# Computed sequence changes in a 64-residue minibinder against a bacillar CobU-type enzyme

The target is the bifunctional adenosylcobinamide kinase/adenosylcobinamide-phosphate guanylyltransferase from Bacillaceae, possibly one domain of it.

Target sequence: MHVVTGGAYNGKTAWIKNHYMLESRVHQWISAHDGGSYLLEQHISDFIDLIVLSDVEQWVWQWVQRGETDRQYGQDVLQRWLDWEKAEPNRVVIVIGADISKGIVPMEKADRQWRDLTGWFYQDLVEASERFDLIWYGVSKRLK

Starting binder sequence: GREKKKKAKKAMKEFQQAQLKFYKNIKKAEKNGNNKDVRKARKKFKKYRRQFLKRMRRIAKAAA

All structures and binding effects below are computed, not measured, and any of them could be wrong.

## 1. Lys5Arg/Leu20Glu/Ala63Gly

The first candidate combines Lys5Arg and Leu20Glu, both in the binder's helix 1, with Ala63Gly in its C-terminal loop. It ranks far lower than the parent sequence, here the starting design, which is kept. In the parent, Lys5 forms a salt bridge with target Glu23, Leu20 lies against target Gly35, Tyr38 and Leu39, and Ala63 touches target Ser24. The candidate has no reliable predicted placement on the target. A likely contributor is Glu20, which puts a charge where a greasy side chain sat, but the three changes are not separated.

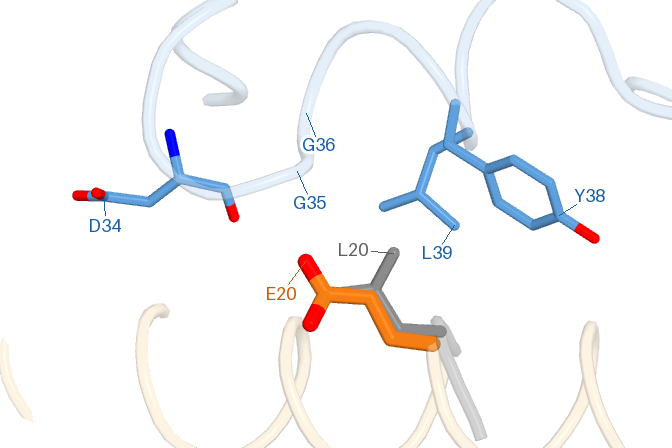
Leu20Glu laid onto the earlier design's pose, with the old side chain in gray, the new one in orange and target residues, including Tyr38 and Leu39, in blue. Here and below, any dashes link polar atoms that lie close in one sampled model; the text follows the consensus of the predictions, so the two can differ.

## 2. Gln16Asn/Gln19Gly/Ala60Ile

Two changes fall in helix 1, Gln16Asn and Gln19Gly, and one in helix 2, Ala60Ile. The candidate is predicted to be strongly deleterious, and the parent sequence stays as it was. Before the changes, Gln16 rests on target Leu39, Gln19 hydrogen-bonds to target Gln28 and also touches Leu39 and Phe47, and Ala60 sits against target Ser24 and Arg25. Afterwards the model cannot dock the binder with confidence. Glycine has no side chain to replace Gln19's contacts and tends to loosen helices, which may explain part of the loss; the blame cannot be divided further.

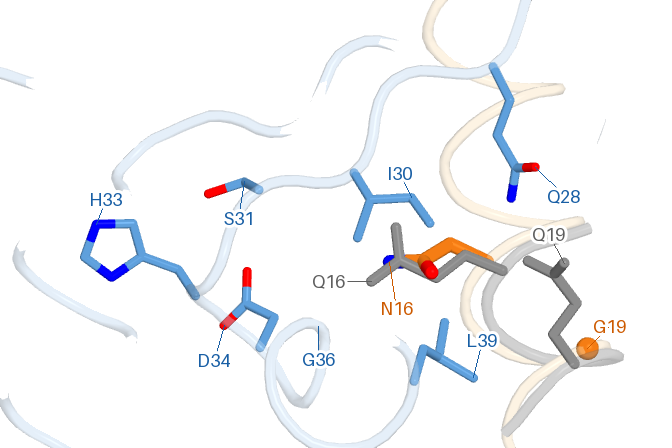
Gln16Asn and Gln19Gly laid onto the earlier design's pose, near target Gln28 and Leu39.

## 3. Leu20Lys/Lys27Ile/Arg49Tyr

This candidate carries Leu20Lys and Lys27Ile in helix 1 and Arg49Tyr in helix 2. Predicted binding is much weaker, so none of the changes is carried forward. Leu20 covers target Gly35, Tyr38 and Leu39 in the parent sequence; Lys27 only grazes target Gln42; Arg49 hydrogen-bonds through its side chain to the backbone of target Asp46 and Phe47. With all three replaced, no trustworthy complex is predicted. A charged Lys20 probably suits the greasy part of that surface poorly, and Tyr49 lacks arginine's positive charge beside Asp46, though either could be the main fault.

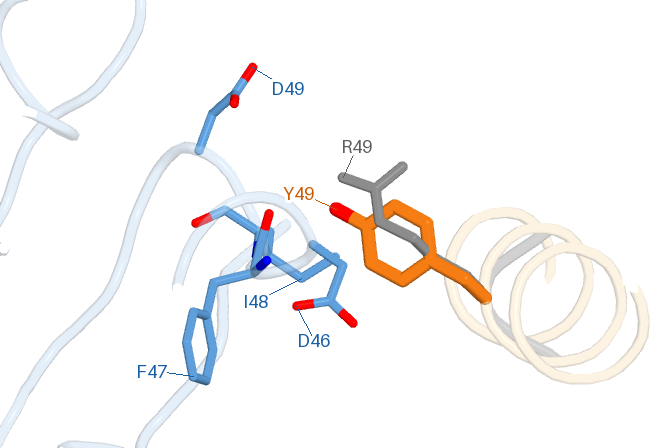
Arg49Tyr laid onto the earlier design's pose, near target Asp46, Phe47 and Ile48.

## 4. Lys13Arg

Lys13Arg is a single change in helix 1. It is predicted to be neutral, and the parent sequence is retained. Neither Lys13 nor Arg13 makes a lasting contact with the target, and both are positively charged, so a negligible effect is unsurprising. The one difference is elsewhere: binder Tyr23 now rests on target Ile44, without any detectable benefit.

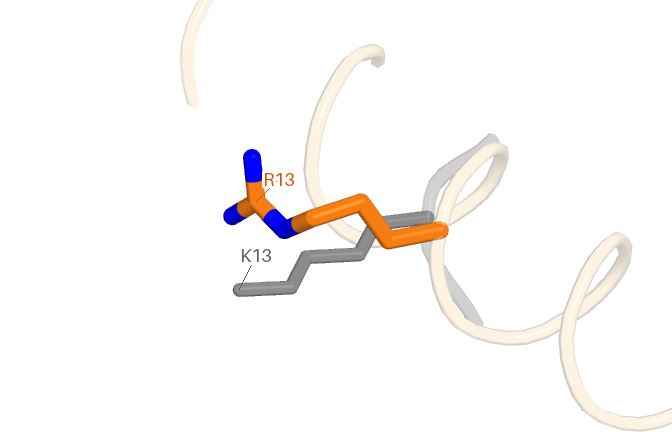
Lys13Arg, with no target residue close enough to be drawn.

## 5. Met12Thr

Met12Thr, also in helix 1, is tested alone. It is computed to be highly unfavorable, and the parent sequence remains in place. Met12 lies across target His27 and Trp29. With threonine there, the binder loses its confident placement altogether. Because nothing else changes, the predicted loss belongs to this position. Threonine is shorter and more polar than methionine, so it probably cannot cover the same two aromatic residues.

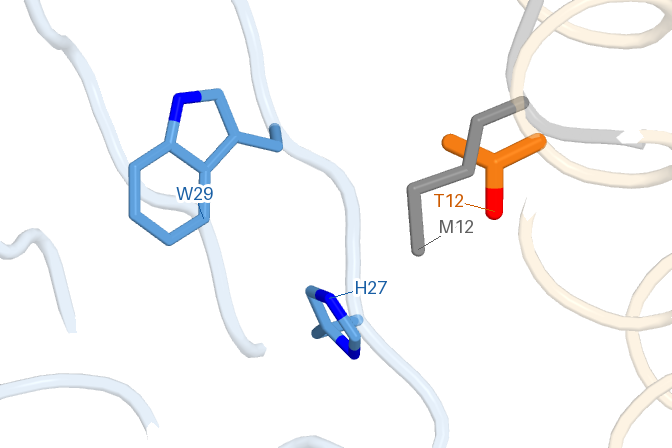
Met12Thr, near target His27 and Trp29.

## 6. Lys13Arg/Gln16Asn/Asn32Arg

Three helix 1 changes are combined here: Lys13Arg, Gln16Asn and Asn32Arg. The candidate ranks higher and becomes the new parent sequence, with all three carried forward. Gln16 had rested on target Leu39; Asn16 instead hydrogen-bonds to target Gln28 and to the backbone of target Trp29. Arg13 and Arg32 have no steady target contact, while binder Lys5 gains contact with target Glu23 beyond its salt bridge. The new polar contacts of Asn16 are a plausible source of the gain. Lys13Arg alone was neutral, but Asn32Arg has not been tested by itself, so the credit stays shared.

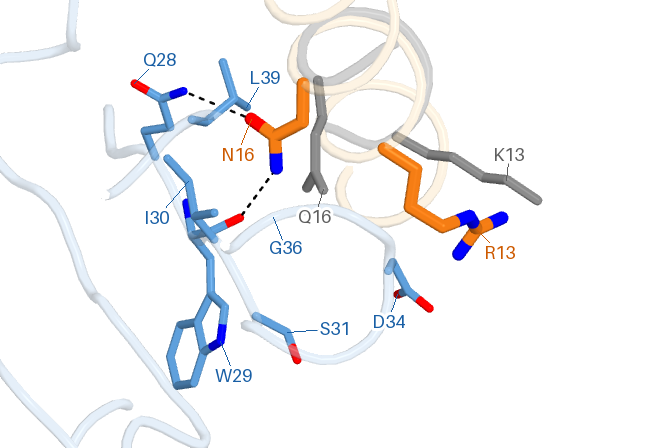
Gln16Asn and Lys13Arg, near target Gln28, Trp29 and Leu39.

## 7. Lys5Tyr/Leu20Trp/Arg57Tyr

Aromatic residues enter at three places: Lys5Tyr and Leu20Trp in helix 1, and Arg57Tyr in helix 2. The combination is predicted to impair binding severely, and the parent sequence is not replaced. Lys5 pairs with target Glu23, Leu20 sits on target Tyr38 and Leu39, and Arg57 lies along target Val26. The candidate gives no dependable predicted complex. Tyrosine cannot supply Lys5's charge, and tryptophan is much bulkier than Leu20; either may matter, but the contacts do not say which change is decisive.

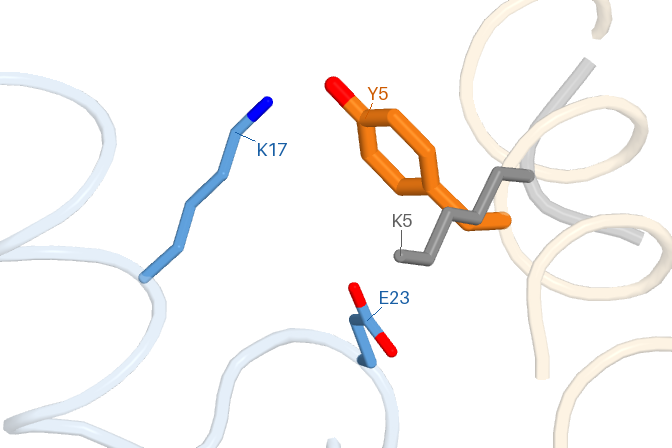
Lys5Tyr laid onto the earlier design's pose, near target Lys17 and Glu23.

## 8. Gly1Ser

Gly1Ser changes the first residue, in the loop ahead of helix 1. The candidate ranks level with the parent sequence, which is kept. Neither glycine nor serine holds a steady contact with the target at this stage. A small side chain added away from the interface would be expected to do little.

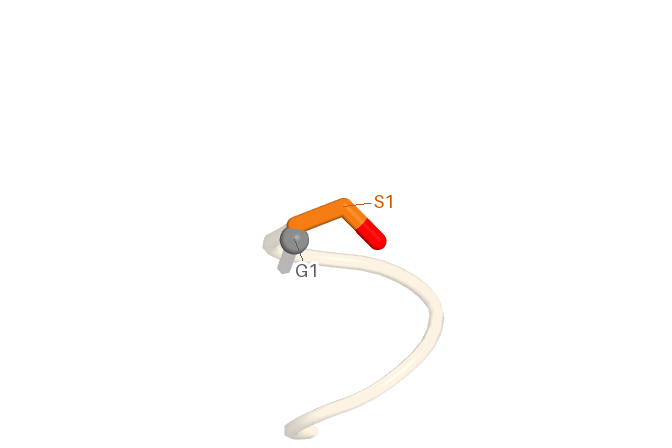
Gly1Ser, with no target residue close enough to be drawn.

## 9. Ala63Val

In the C-terminal loop, Ala63Val replaces one small greasy side chain with a slightly larger one. Its effect is computed to be negligible, and alanine stays in the parent sequence. Ala63 only brushes target Glu23 and Ser24, whereas Val63 lies more fully against both. The extra contact brings no predicted gain, perhaps because a greasy side chain has little to offer two polar residues.

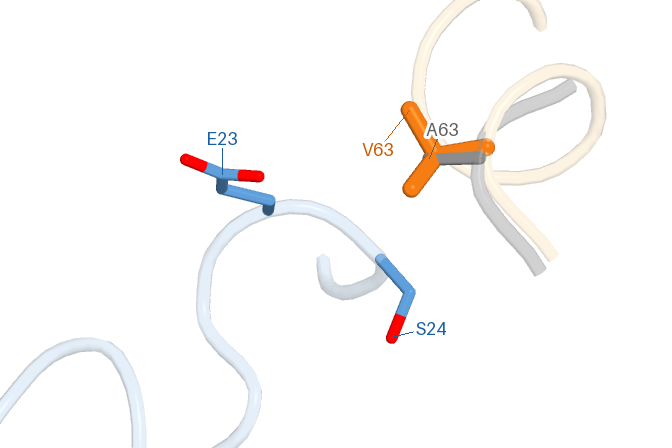
Ala63Val, near target Glu23 and Ser24.

## 10. Leu20Gln/Arg49Leu/Ala63Gln

This candidate joins Leu20Gln in helix 1, Arg49Leu in helix 2 and Ala63Gln in the C-terminal loop. It is predicted to be markedly deleterious, leaving the parent sequence unchanged. Leu20 had covered target Tyr38 and Leu39; Arg49 had bonded to the backbone of target Asp46 and Phe47 while resting on Ile48; Ala63 had made only slight contact. None of these survives in a confident model. Gln20 is polar where leucine was greasy, and Leu49 can neither hydrogen-bond nor carry a charge, so both are suspects.

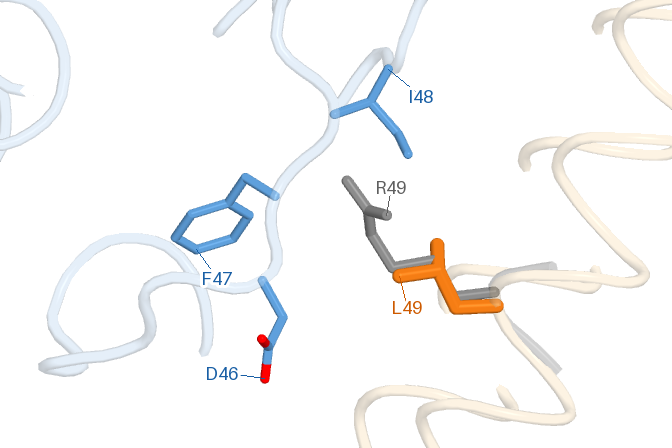
Arg49Leu laid onto the earlier design's pose, near target Asp46, Phe47 and Ile48.

## 11. Tyr23Trp

Tyr23Trp swaps one aromatic residue for a larger one in helix 1. Predicted binding is essentially unchanged, and tyrosine is retained. Both side chains lie against target Gln42 and Ile44, and binder Gln19 also comes to touch Ile44 in the candidate. The shared aromatic character probably accounts for the similar result.

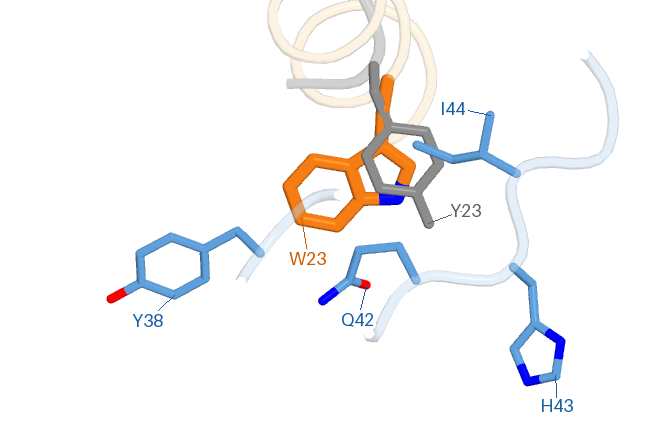
Tyr23Trp, near target Tyr38, Gln42, His43 and Ile44.

## 12. Lys5Glu/Gln19Met/Phe52Tyr

Lys5Glu and Gln19Met alter helix 1, while Phe52Tyr alters helix 2. Together they are predicted to improve binding, and all three enter the parent sequence. Lys5 had paired with target Glu23; Glu5 pairs with target Lys17 instead, although it now sits near the like-charged Glu23. Met19 gives up Gln19's hydrogen bond to target Gln28 but reaches Leu39, Ile44, Asp46 and Phe47. Tyr52 keeps Phe52's contact with target Ile48 and adds a hydrogen bond to the backbone of His27. The wider greasy contact and the added hydrogen bond may both help, but no single change can claim the gain.

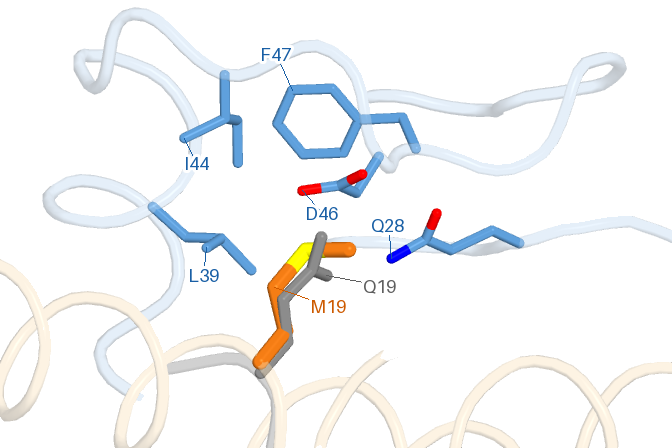
Gln19Met, near target Gln28, Leu39, Ile44, Asp46 and Phe47.

## 13. Ala8Gln

Ala8Gln is a single change in helix 1. The candidate ranks higher, and Gln8 joins the parent sequence. Ala8 had no steady contact with the target. Gln8 hydrogen-bonds through its side chain to the backbone of target Leu22 and Glu23, and also lies against Glu23. Nearby, the backbone of binder Gly1 hydrogen-bonds to Glu23, Lys4 rests on Glu23, and Met12 extends to target Gln28. The likely reason is that a longer, polar side chain can reach this loop where alanine cannot.

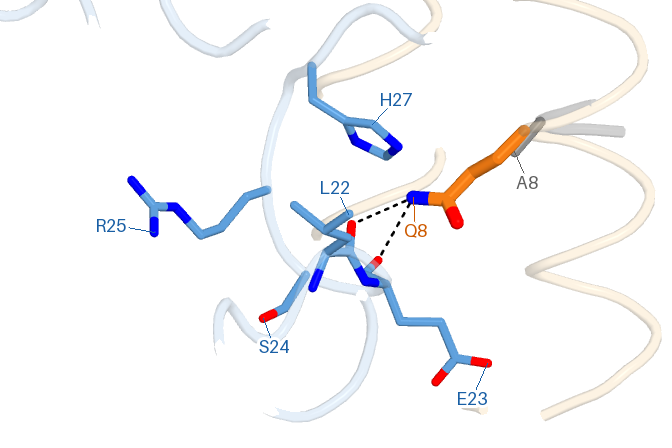
Ala8Gln, near target Leu22, Glu23, Ser24, Arg25 and His27.

## 14. Lys24Trp/Arg57Val/Ala60Lys

Here Lys24Trp in helix 1 accompanies Arg57Val and Ala60Lys in helix 2. The candidate is computed to be strongly unfavorable, and the parent sequence carries on unaltered. Lys24 had rested on target Tyr38, but Trp24 has no steady contact. Val57 merely skims target Val26, and Lys60 keeps Ser24 while losing Arg25. Gly1's bond to Glu23, Gln8's bond to the Leu22 backbone and Met12's contact with Gln28 also disappear. Valine is shorter than arginine, which may explain the weaker contact at Val26; the wider losses cannot be assigned to one change.

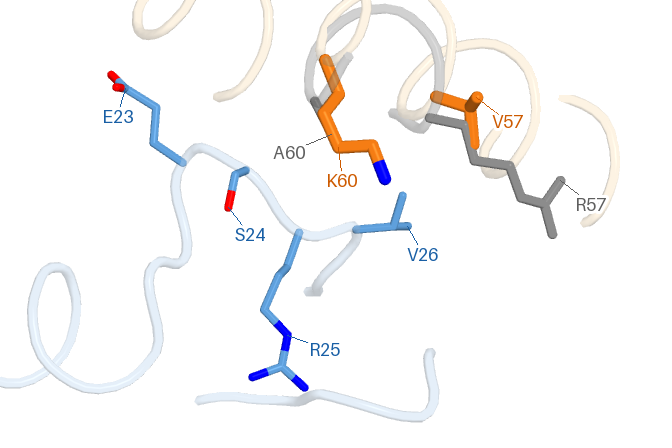
Ala60Lys and Arg57Val, near target Glu23, Ser24, Arg25 and Val26.

## 15. Lys4Tyr/Gln8Trp/Met56Tyr

Lys4Tyr and Gln8Trp in helix 1 are combined with Met56Tyr in helix 2. Predicted binding is far weaker, and the parent sequence holds its place. Lys4 had lain against target Glu23, Gln8 had bonded to the backbone of Leu22 and Glu23, and Met56 had covered target Val26. With three aromatic residues there, the predicted placement is no longer reliable. Trp8 is bulky and cannot reproduce all of glutamine's polar contacts, a possible but unproven cause.

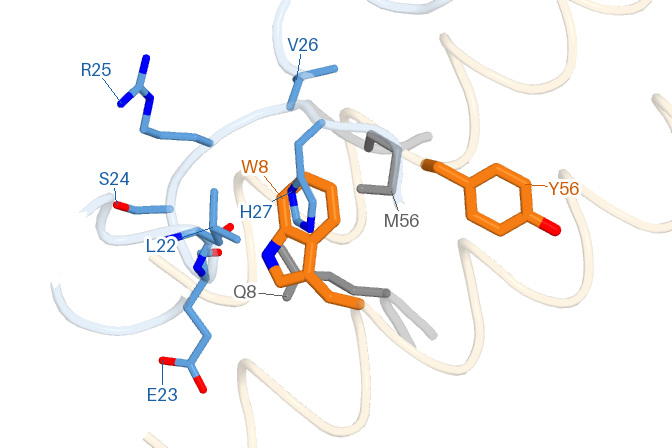
Gln8Trp and Met56Tyr laid onto the earlier design's pose, near target Leu22, Glu23 and Val26.

## 16. Gly1Ser

Gly1Ser is tried again, now with Gln8 and the other accepted changes present. It is once more predicted to be neutral, and glycine stays. In this parent sequence, the backbone of residue 1 hydrogen-bonds to target Glu23, and it does so with either residue. Since the contact comes from the backbone, the small new side chain probably matters little.

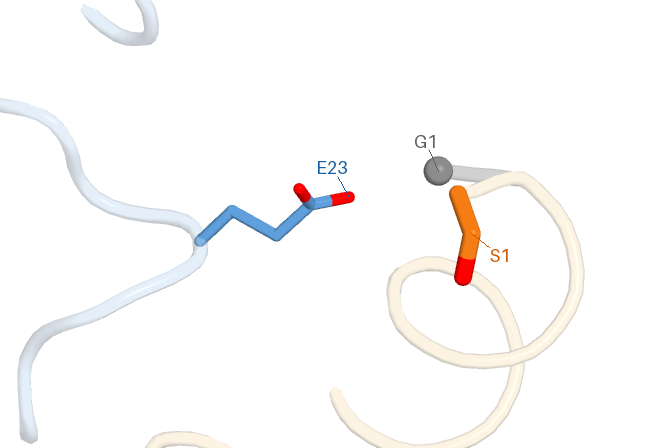
Gly1Ser, near target Glu23.

## 17. Gly1Tyr/Lys4Gly/Lys27Arg

This candidate places Gly1Tyr in the N-terminal loop and Lys4Gly and Lys27Arg in helix 1. It ranks lower, and the parent sequence is kept. Tyr1 loses the backbone hydrogen bond to target Glu23 and touches that residue only lightly; Gly4 loses Lys4's contact with it. Lys27 had skimmed target Tyr38, whereas Arg27 hydrogen-bonds to target Gln42. That new bond evidently does not offset the rest. Losing Lys4's positive charge beside Glu23 may contribute, but the changes are not isolated.

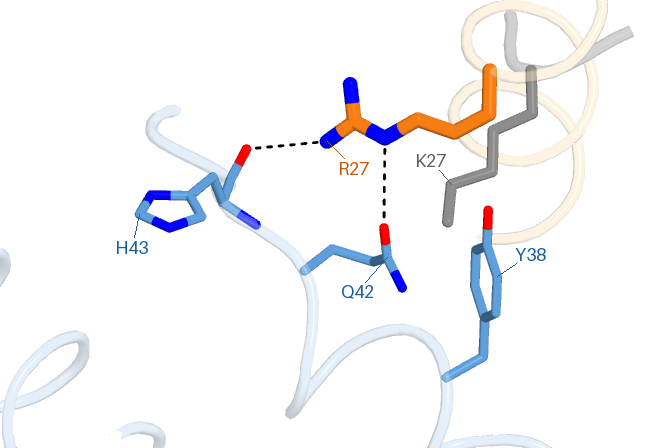
Lys27Arg, near target Tyr38, Gln42 and His43.

## 18. Phe15Asn/Tyr23Arg/Arg57Ala

Phe15Asn and Tyr23Arg change helix 1, and Arg57Ala changes helix 2. The candidate is predicted to be severely deleterious, so the parent sequence does not change. Phe15 had covered target Gln28 and Ile48, but Asn15 makes only slight contact with Gln28. Tyr23 had touched Ile44 and hydrogen-bonded to Asp46; Arg23 turns to Gln42 instead. Ala57 hardly reaches Val26. Lys4 gains a bond to the Glu23 backbone and Asn16 touches Leu39, yet Gly1, Lys24 and Arg49 lose contacts with Glu23, Tyr38 and Ile48 respectively. The loss of two aromatic side chains is a likely factor, with the shares unknown.

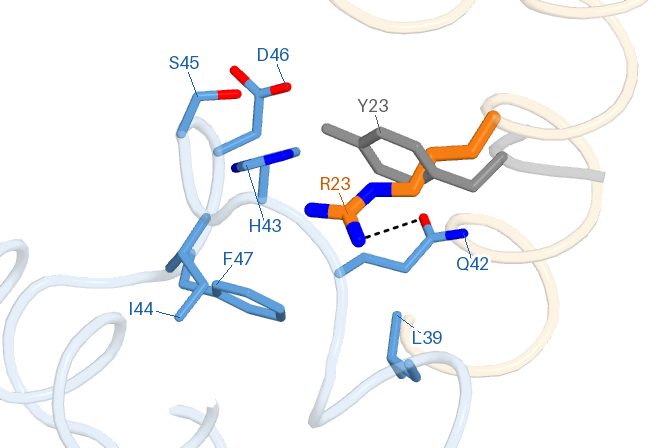
Tyr23Arg, near target Gln42, Ile44 and Asp46.

## 19. Phe45Arg/Tyr52Leu/Leu53Val

All three changes, Phe45Arg, Tyr52Leu and Leu53Val, lie in helix 2. The candidate is computed to be unfavorable, and none is adopted. Arg45 keeps Phe45's contact with target Asp46 and adds a salt bridge. Leu52, however, loses Tyr52's bond to the His27 backbone and its contact with Ile48, and Val53 no longer reaches Ile48. Lys4 gains a bond to the Glu23 backbone, while Gly1 loses its own to Glu23 and Met19 leaves Leu39 and Asp46. The smaller side chains at 52 and 53 probably cost more than the new salt bridge returns.

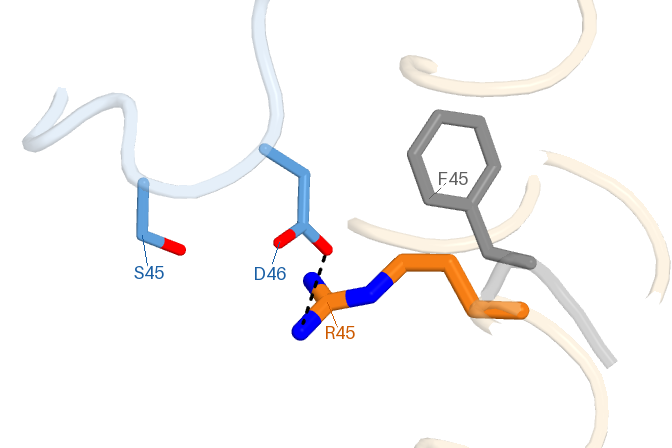
Phe45Arg, near target Ser45 and Asp46.

## Best sequence

The best-ranked sequence is the one reached with Ala8Gln in trial 13. It differs from the starting design by Lys5Glu, Ala8Gln, Lys13Arg, Gln16Asn, Gln19Met, Asn32Arg and Phe52Tyr, and is predicted to bind far better.

Final binder sequence: GREKEKKQKKAMREFNQAMLKFYKNIKKAEKRGNNKDVRKARKKFKKYRRQYLKRMRRIAKAAA

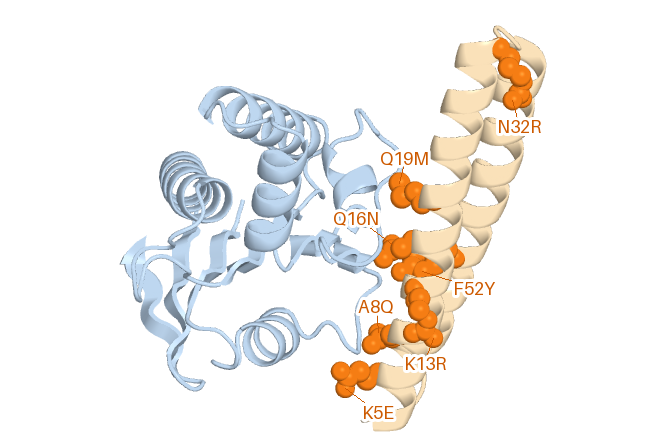
The whole final complex, with the target in pale blue, the binder in pale orange and the side chains that differ from the start as orange spheres.

## What this target wants from a binder

The predictions favor two helices that combine greasy contacts with well-placed polar ones. The clearest single-change evidence is at two helix 1 positions. Position 12 wants a long, greasy side chain such as methionine over target His27 and Trp29; threonine is predicted to be very costly. Position 8 favors glutamine, which reaches the backbone of the Leu22–Glu23 loop.

Other preferences come from combined changes and are less certain. Leucine at 20 suits target Tyr38 and Leu39, and every candidate replacing it, whether with a charged, polar or bulkier residue, ranks far lower. Arginine at 49 serves the backbone of Asp46 and Phe47, and both candidates without it fare badly. Asparagine at 16, methionine at 19 and tyrosine at 52 appear in improved candidates, though asparagine at 16 did not rescue a candidate with glycine at 19. Glutamate at 5 can pair with target Lys17, but lysine there also made a salt bridge, with Glu23.

Phe15, Leu53, Met56 and Arg57 are best left covering Gln28, Val26 and Ile48 until tested singly. Position 23 tolerates tyrosine or tryptophan; arginine appears only in a poor combination. Small changes at 1, 13 and 63 matter little when made alone. Above all, the predictions advise against trading away greasy contacts for charge, or established polar contacts for bulk.